Designing a helical minibinder against a phage portal protein

The target is a phage portal protein from Lactobacillus gallinarum, and the sequence used here may be just one domain of it. The binder is a 67-residue miniprotein that meets it with two helices. Every structure and every effect on binding described here is computed, and none has been measured.

Target sequence: MAEDISAFLKKNVEDVIKVKEVNIKRFNKPFKIKSLTEDEVTNLRKIATVKTVNRRTGQTTTSTDDDRFSSLIVAKSVVYPDLDNAELQTDYGTPGDPEKLLGKMLRPGEYNKLAEAVMEASDLGESTDDLVEKTKN

Starting binder sequence: DDDDEDRELRRQSYINHIEFFRRAIAELTELLASGKAGGEIRAKAERKLRRAIEFAEMYERMLARSQ

Co-folded model of the target and the binder:
């Protein structure tokens, strides 16, 4: 069996890592973002999930912290610059916190531009537009 | 002031995301209803639809809280 059998597996043939460039004028190099897999998004939702106990009733509820969930998605999607780089984090005063790093690096409008691009790229693998186009005659 | 501008930029971003995902929902719903997508394409469309609904609902909640 040749190693090339893996090249014909559906995931490898259709495994297009969608890396997009997002130009933010203040920076001489573009940000690069990737789409997240369904498993990655699910895992980030779990990280952003909060358990709350009502002290009066003892009842437990869980809910997703939407602001944190969206921030985690944006931070996880950025592949360049490397938000886990310790020198970069230290320079912006946010050691160990890639979410805060983005907020310190970017002005609100710039962050919104990046976040919108990330959410649009969050289609798993093939974009919605591409998928629709494949079914047209 | 600047704080008000930042709040409005965030609200506009939420609105933009809601519009984006609602458009995706409409397109995927139409695709699935058409019967033209089968097999793996249909499975992908169903997964994308579920995720688009989740994100649209998330941004709707964020917008509602951002009064």
């Amino acid at each position: 069996m040749a190693e090339d059998i893996s090249a014909f597996l559906k995931k490898n043939v259709e495994d297009v890592i969608k890396v997009k460039e997002v130009n933010i004028k203040r920076f001489n190099k573009p940000f690069k973002i990737k789409s997240l897999t369904e498993d990655e998004v699910t895992n980030l939702r779990k990280i952003a999930t909060v358990k709350t106990v009502n002290r009066r009733t003892g009842q437990t509820t869980t809910s997703t912290d939407d602001d944190r969930f969206s921030s985690l998605i944006v931070a996880k999607s950025v592949v360049y610059p490397d938000l886990d780089n310790a020198e970069l984090q230290t320079d912006y005063g946010t050691p160990g916190d890639p979410e805060k790093l983005l907020g310190k690096m970017l002005r609100p409008g710039e962050y919104n531009k990046l976040a919108e691009a990330v959410m649009e790229a969050s289609d798993l693998g093939e974009s919605t537009d591409d998928l629709v186009e494949k079914t047209k005659n | 002031d600047d704080d008000d501008e930042d709040r409005e930029l965030r609200r506009q971003s939420y609105i933009n995301h809601i519009e984006f995902f609602r458009r995706a929902i409409a397109e995927l719903t139409e695709l699935l209803a058409s019967g033209k997508a089968g097999g793996e394409i249909r499975a992908k469309a169903e997964r994308k639809l579920r995720r688009a609904i989740e994100f649209a609902e998330m941004y709707e909640r964020m917008l509602a809280r951002s009064q």

The site is mostly helical. One part includes the target's Glu38, Arg45, Asp66 and Asp67 alongside the nonpolar Val41, Phe69 and Ile73. Another runs from Pro108 past Met119 to Asp123, then through a short loop carrying Glu126 and into a helix presenting Leu131, Val132 and Thr135. In the starting model, the binder's first helix lies mainly along this second part, while its second helix reaches from Leu131 across to Asp66. All mutations are in the binder, and each variant is built on the best design so far and compared with it.

Variant 1. Lysine 44 to arginine, set against the starting design, is predicted to be about equivalent. Lys44, in the binder's second helix, forms a salt bridge with the target's Glu126 and rests against Leu131. Arginine does both, and also brings its charge near the target's Lys134. Elsewhere, the binder's His17 picks up contact with the target's Ala115. Either long, positive side chain seems able to serve here, and lysine stays.

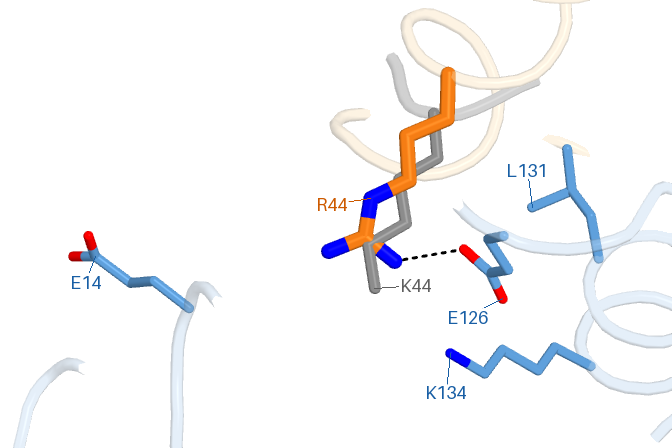
Lysine 44 to arginine near the target's Glu126, Leu131 and Lys134, with the old side chain in gray, the new one in orange and target residues in blue. In every panel, a dashed line is a polar contact in that particular model; a bond that most other predictions lack is treated as absent in the text.

Variant 2. Where aspartate 6 is changed to alanine, the binder's predicted affinity climbs. This residue, early in the first helix, lies against the target's Pro108 both before and after, so the contacts do not explain the gain. Alanine generally suits a helix better than aspartate does, which may contribute. The mutation is carried forward.

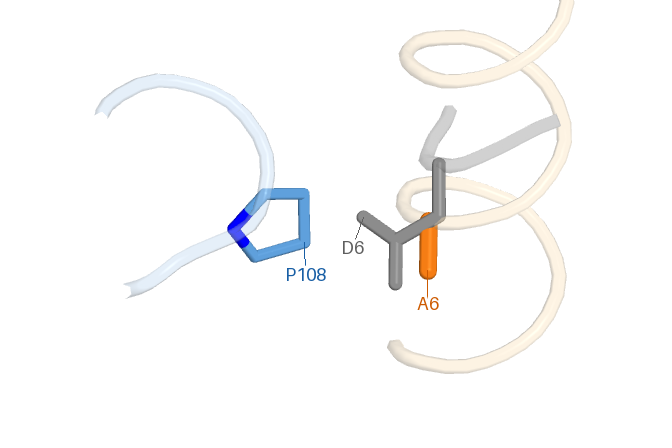
Aspartate 6 to alanine beside the target's Pro108.

Variant 3. Should leucine 31 become phenylalanine, recognition of the target is expected to improve. In the best design so far, Leu31, late in the first helix, only grazes the target's Val132. The larger ring reaches Leu131, Val132 and Thr135, although the binder's Ile41 and Lys44 lose their contact with Leu131. The likely benefit is fuller coverage of a largely nonpolar surface that leucine could hardly reach. Phe31 is kept.

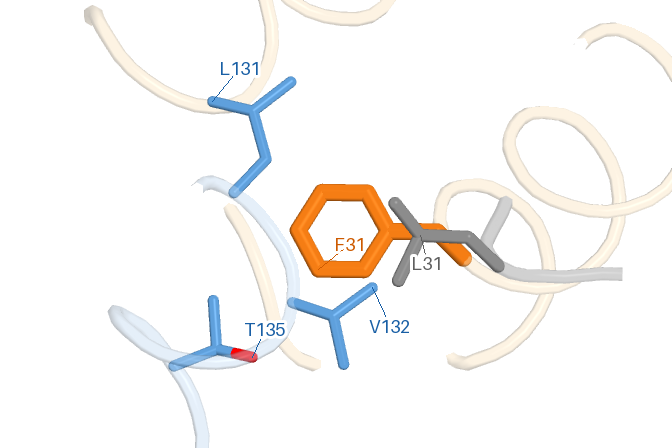
Leucine 31 to phenylalanine with the target's Leu131, Val132 and Thr135.

Variant 4. For phenylalanine 21 to histidine, alanine 45 to methionine and tyrosine 59 to phenylalanine together, the computed effect on binding is favorable. In the first helix, Phe21 sits against the target's Met119, which histidine only brushes. In the second, Ala45 scarcely reaches the target's Leu131, whereas methionine lies against both Leu131 and Val132. Position 59, in the same helix, has only a glancing contact with the target's Ser70 with either ring.

The binder's Ile41 and Lys44 regain Leu131, while Phe31 gives it up. Extra nonpolar packing from Met45 is a plausible source of the gain, but no variant separates the three mutations, so the credit belongs to the set. All three are carried forward.

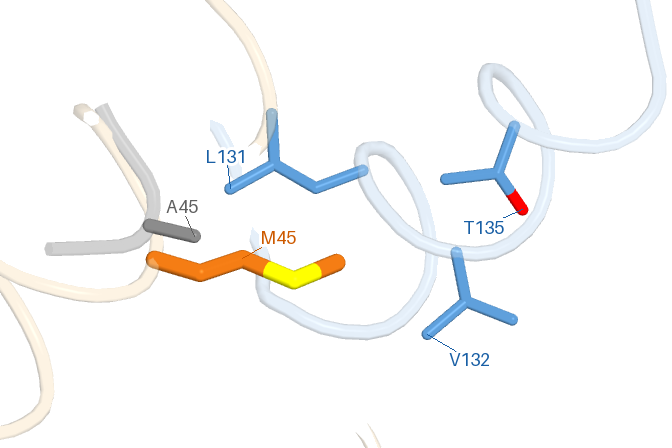
Alanine 45 to methionine with the target's Leu131, Val132 and Thr135.

Variant 5. The likely effect of lysine 48 to arginine, glutamate 54 to leucine and arginine 61 to isoleucine is that binding gets much weaker. All three positions are in the second helix. In the best design so far, Lys48 pairs with the target's Asp123, donates a hydrogen bond to the backbone of Glu126 and leans on Leu131. The binder's Glu54 pairs with the target's Arg45, and the binder's Arg61 with the target's Asp66.

The variant cannot be placed on the target reliably, so its own contacts are unknown. Leucine and isoleucine cannot form salt bridges, and arginine may fit poorly where lysine sat, but the blame cannot be divided among them. None is kept.

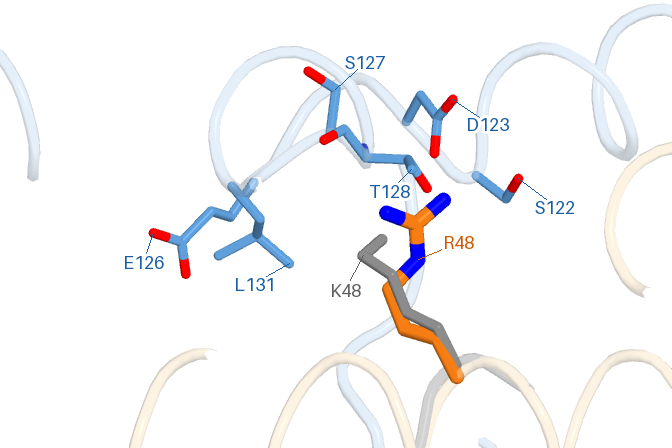
Lysine 48 to arginine, with the variant laid onto the earlier design's pose near the target's Asp123, Glu126 and Leu131.

Variant 6. Arginine 65 to lysine, compared with the best design so far, comes out about equivalent in predicted binding. Arg65, at the end of the second helix, forms a salt bridge with the target's Asp66, while lysine makes no lasting contact. That particular bridge therefore seems dispensable, at least when a positive charge remains in the area. Arginine is retained.

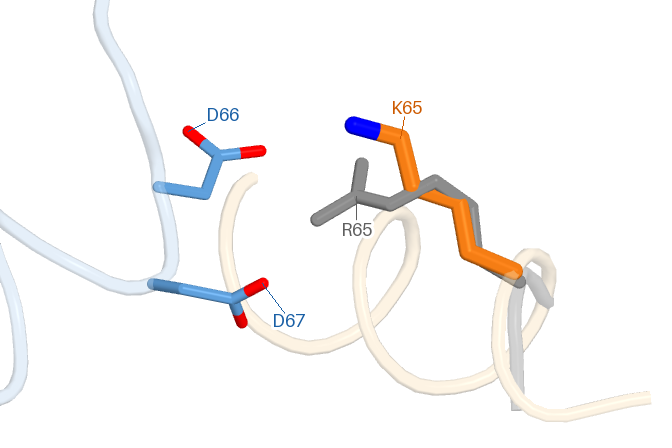
Arginine 65 to lysine near the target's Asp66 and Asp67.

Variant 7. Where alanine 6 is changed to glutamate, modelled affinity is essentially preserved. Glutamate lies against the target's Pro108 just as alanine does, and farther along the helix the binder's Glu27 comes near the like-charged Asp129 of the target. Since an acidic residue is tolerated at position 6, the gain in variant 2 is unlikely to come simply from removing a negative charge. Helix preference fits better, as both alanine and glutamate exceed aspartate in that respect, but this remains an inference. Ala6 stays.

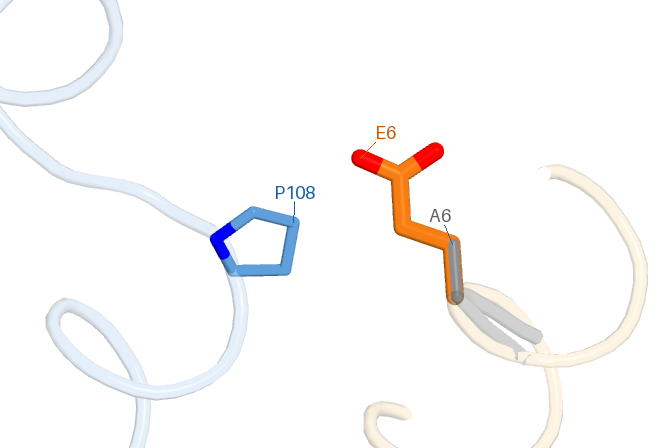
Alanine 6 to glutamate beside the target's Pro108.

Variant 8. Should lysine 48 become methionine, recognition of the target is predicted to deteriorate sharply. Methionine has a similar reach and packs against the target's Leu124 and Leu131, but it loses the salt bridge to Asp123 and the hydrogen bond to the Glu126 backbone. The binder's Phe20 and His21 now contact Asp123, while His17, Phe20 and Ile41 lose the target's Ala115, Met119 and Leu131, respectively. Nonpolar packing apparently cannot stand in for lysine's charged tip, and the mutation is dropped.

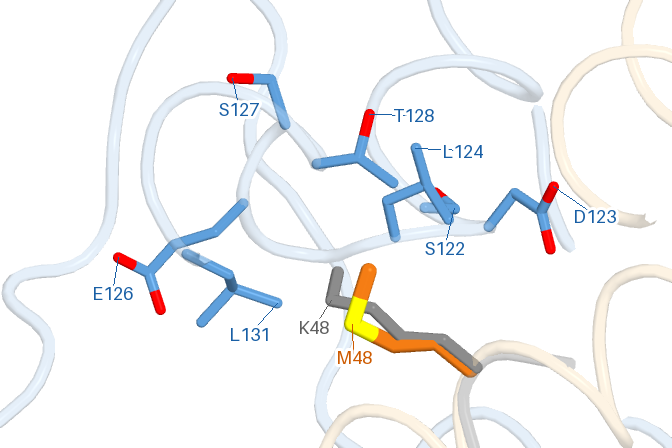
Lysine 48 to methionine with the target's Asp123, Leu124, Glu126 and Leu131.

Variant 9. For lysine 48 to glutamate, the computed effect on binding is strongly unfavorable. No dependable bound arrangement emerges. In the old position, a carboxylate would face the target's acidic Asp123 and could not donate a hydrogen bond to the Glu126 backbone. Repulsion probably adds to the loss of lysine's interactions, and Lys48 remains.

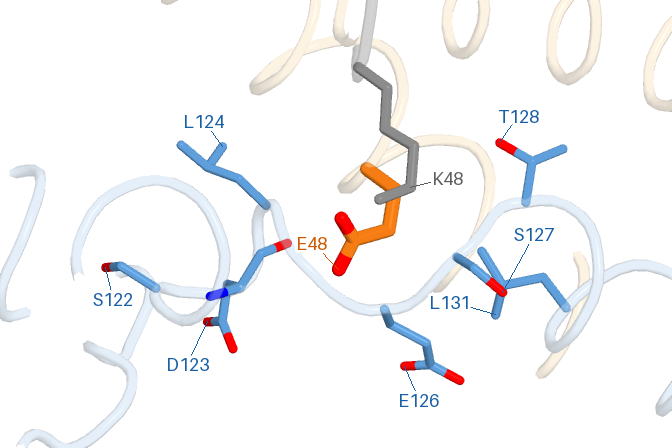
Lysine 48 to glutamate near the target's Asp123, Glu126 and Leu131.

Variant 10. The likely effect of glutamate 54 to tryptophan is that binding gets far weaker. Glu54 forms a salt bridge with the target's Arg45, and the model of the variant settles on no trustworthy position. Tryptophan removes the complementary charge and adds a bulky ring, and either change could be responsible. Because this mutation is made alone, it shows that the prediction is sensitive to position 54 itself. Glutamate is kept.

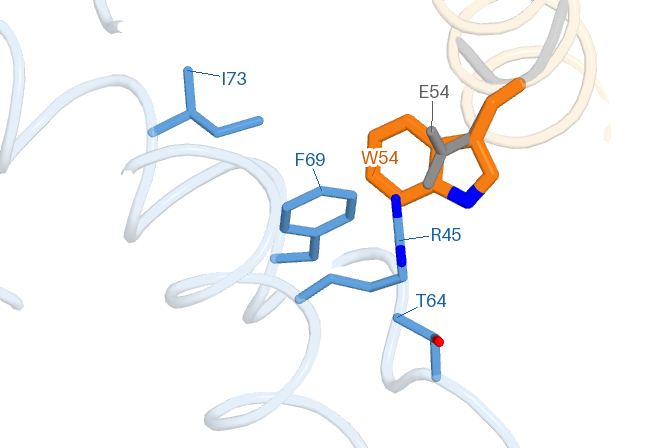
Glutamate 54 to tryptophan, with the variant laid onto the earlier design's pose near the target's Arg45, Phe69 and Ile73.

Variant 11. Arginine 65 to methionine, against the best design so far, is predicted to bind much more weakly. The bridge to the target's Asp66 disappears, and methionine finds no stable partner. Elsewhere, the binder's Ser13 loses its hydrogen bond to the target's Glu116, Lys44 no longer packs against Glu126, and Leu28 gains contact with Thr128.

Lysine also lacks the Asp66 bridge in variant 6, at no evident cost, so the bridge alone cannot explain this result. What arginine and lysine share is positive charge, which may help near the target's Asp66 and Asp67 even without a fixed pairing. Arg65 stays.

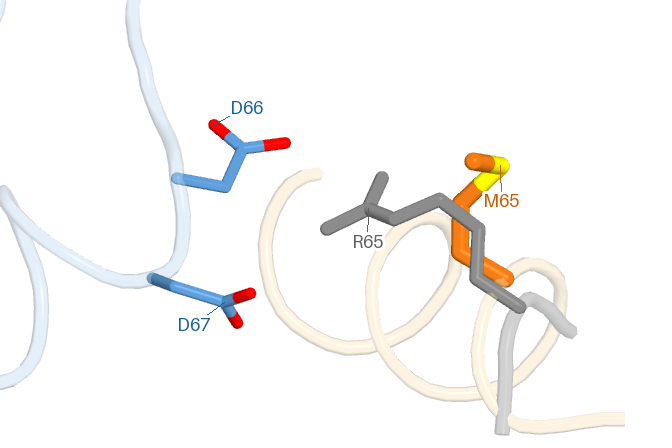
Arginine 65 to methionine near the target's Asp66 and Asp67.

Variant 12. Where lysine 48 is changed to serine, predicted affinity falls steeply. Serine makes a hydrogen bond to the backbone of the target's Asp123, but it offers no salt bridge and no longer reaches Glu126 or Leu131. The binder's His21 gains contacts with the target's Met119 and Asp123, and Arg51 with the Leu36 backbone, while Phe20, Ile41 and Lys44 each lose some packing. Taken with methionine and glutamate, this suggests that neither length nor polarity is enough at position 48 without a positive charge. Lysine is retained.

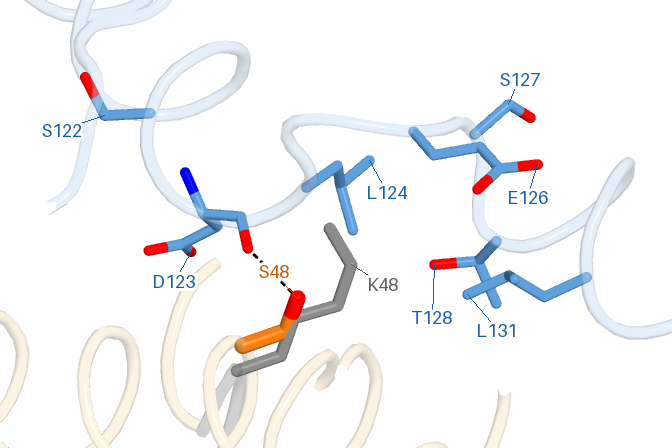
Lysine 48 to serine near the target's Asp123, Glu126 and Leu131.

Variant 13. Should isoleucine 41 become valine, recognition of the target is expected to continue largely unaltered. Ile41, early in the second helix, rests on the target's Leu131, Lys134 and Thr135. Valine, one carbon smaller, keeps Leu131 and Lys134 and lets go of Thr135, which suggests that this last contact matters little. With no gain, isoleucine stays.

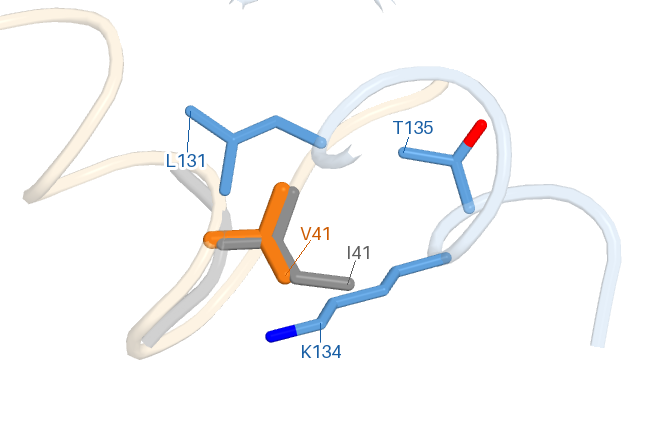
Isoleucine 41 to valine with the target's Leu131, Lys134 and Thr135.

Variant 14. For phenylalanine 20 to tyrosine, alanine 37 to glycine and methionine 62 to arginine, the computed effect on binding is strongly unfavorable. Beforehand, Phe20 in the first helix covers the target's Met119 and Glu120. Ala37, in the connecting loop, just brushes the target's Thr135, and Met62 in the second helix lies against Asp66 and Asp67.

The variant's placement is too uncertain to read contacts from. Arginine might seem a natural partner for those aspartates, but any benefit is hidden in a set that also adds a ring hydroxyl and may loosen the loop. The cause is unresolved, and all three are discarded.

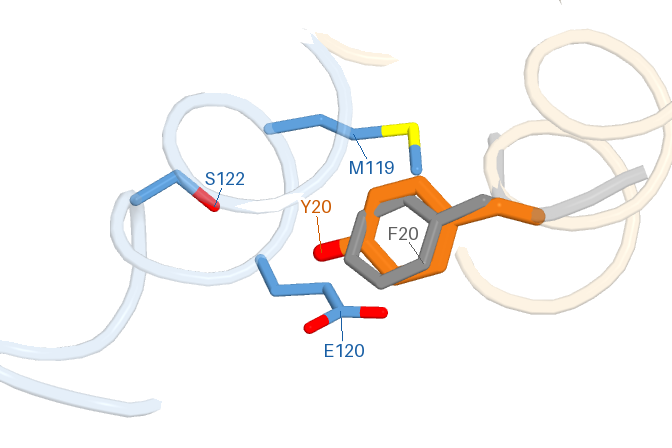
Phenylalanine 20 to tyrosine, with the variant laid onto the earlier design's pose near the target's Met119, Glu120 and Ser122.

Variant 15. The likely effect of methionine 45 to isoleucine, arginine 51 to glutamate and phenylalanine 59 to valine is that binding gets much weaker. In the best design so far, Met45 covers the target's Leu131 and Val132, and Phe59 grazes Ser70. Arg51, midway along the second helix, pairs with the target's Glu38, hydrogen-bonds to Thr42 and packs against Val41, though it sits near the like-charged Arg45.

No reliable complex is predicted for the variant. Glutamate could suit the target's Arg45 but would repel Glu38, and the two beta-branched replacements could disturb the helix or its packing. These possibilities cannot be separated, and the set is dropped.

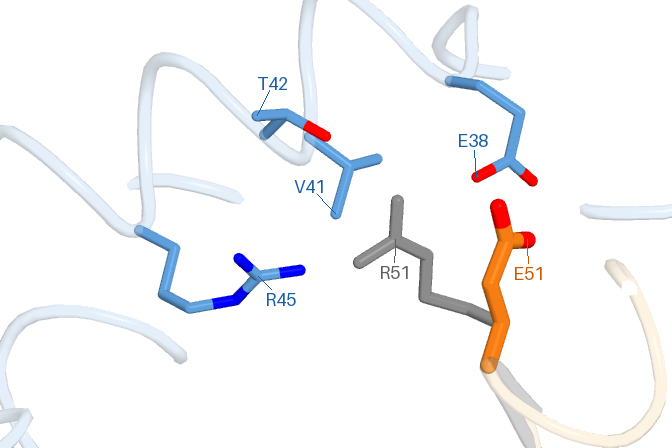
Arginine 51 to glutamate, with the variant laid onto the earlier design's pose near the target's Glu38, Val41, Thr42 and Arg45.

Variant 16. Histidine 17 to glycine, phenylalanine 20 to tyrosine and lysine 36 to glutamine, compared with the best design so far, give far weaker predicted binding. His17, in the first helix, lies across the target's Ala115, Glu116 and Met119, whereas glycine retains only a faint contact with Met119. Tyr20 keeps phenylalanine's contacts, and loop position 36 skims the target's Thr135 either way. Elsewhere, the binder's Arg51 loses its hydrogen bond to Thr42, while Leu28, Phe59 and Arg65 gain contacts with the target's Thr128, Met119 and Asp67, respectively.

Glycine is a reasonable suspect because it removes packing and tends to destabilize helices. However, Tyr20 also appears in variant 14 and is never tested alone, so it cannot be cleared. None of the three is kept.

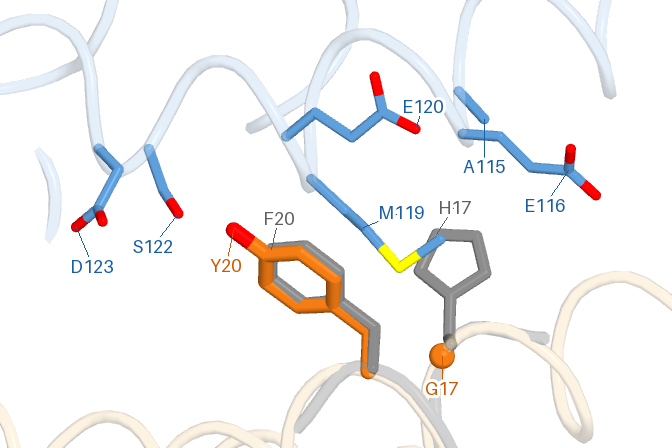
Phenylalanine 20 to tyrosine and histidine 17 to glycine with the target's Ala115, Glu116, Met119 and Glu120.

Variant 17. Where lysine 44 to arginine, glutamate 54 to aspartate and methionine 58 to isoleucine are combined, predicted affinity drops sharply. Beforehand, the binder's Lys44 pairs with the target's Glu126, Glu54 pairs with Arg45, and Met58 in the second helix spreads over the target's Asp66, Phe69 and Ser70. The variant yields no credible bound model.

Arg44 is neutral in variant 1, although on an earlier design, so suspicion falls more on the other two mutations. Aspartate keeps the charge but may be too short for the bridge, and isoleucine lacks methionine's flexible reach. The set is not adopted.

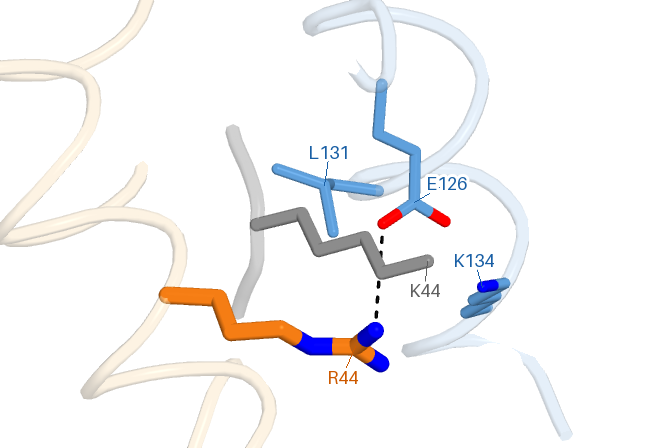
Lysine 44 to arginine near the target's Glu126, Leu131 and Lys134.

The best design overall is variant 4. It carries aspartate 6 to alanine, phenylalanine 21 to histidine, leucine 31 to phenylalanine, alanine 45 to methionine and tyrosine 59 to phenylalanine. It is predicted to bind far better than the starting design, and its interface is modelled with confidence.

Final binder sequence: DDDDEARELRRQSYINHIEFHRRAIAELTEFLASGKAGGEIRAKMERKLRRAIEFAEMFERMLARSQ

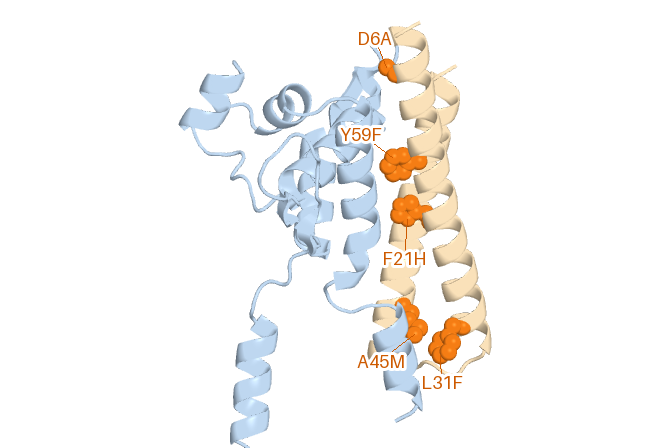
The whole final complex, with the target in pale blue, the binder in pale orange and the side chains that differ from the start as orange spheres.

For this target, the predictions favor a binder that combines well-placed charges with nonpolar coverage. The clearest preference is for lysine at binder position 48, reaching the target's Asp123 and the Glu126 backbone. Glutamate is favored at 54, opposite the target's Arg45, and either arginine or lysine at 65, near Asp66 and Asp67, and at 44, beside Glu126. The binder's Arg51 and Arg61 also form salt bridges, with Glu38 and Asp66, though neither is tested alone.

Over the target's Leu131, Val132 and Thr135, the predictions favor substantial nonpolar side chains: phenylalanine at 31, isoleucine or valine at 41 and, with less certainty, methionine at 45. The final model also has the binder's His17 and Phe20 on the target's Met119, and Phe55 and Met58 on Phe69. Position 6 does well with alanine or glutamate. The changes the predictions argue against are uncharged or acidic residues at 48, a bulky aromatic at 54 and loss of the positive charge at 65. Mutations that fare badly only in combination call for caution, but their individual effects remain unknown.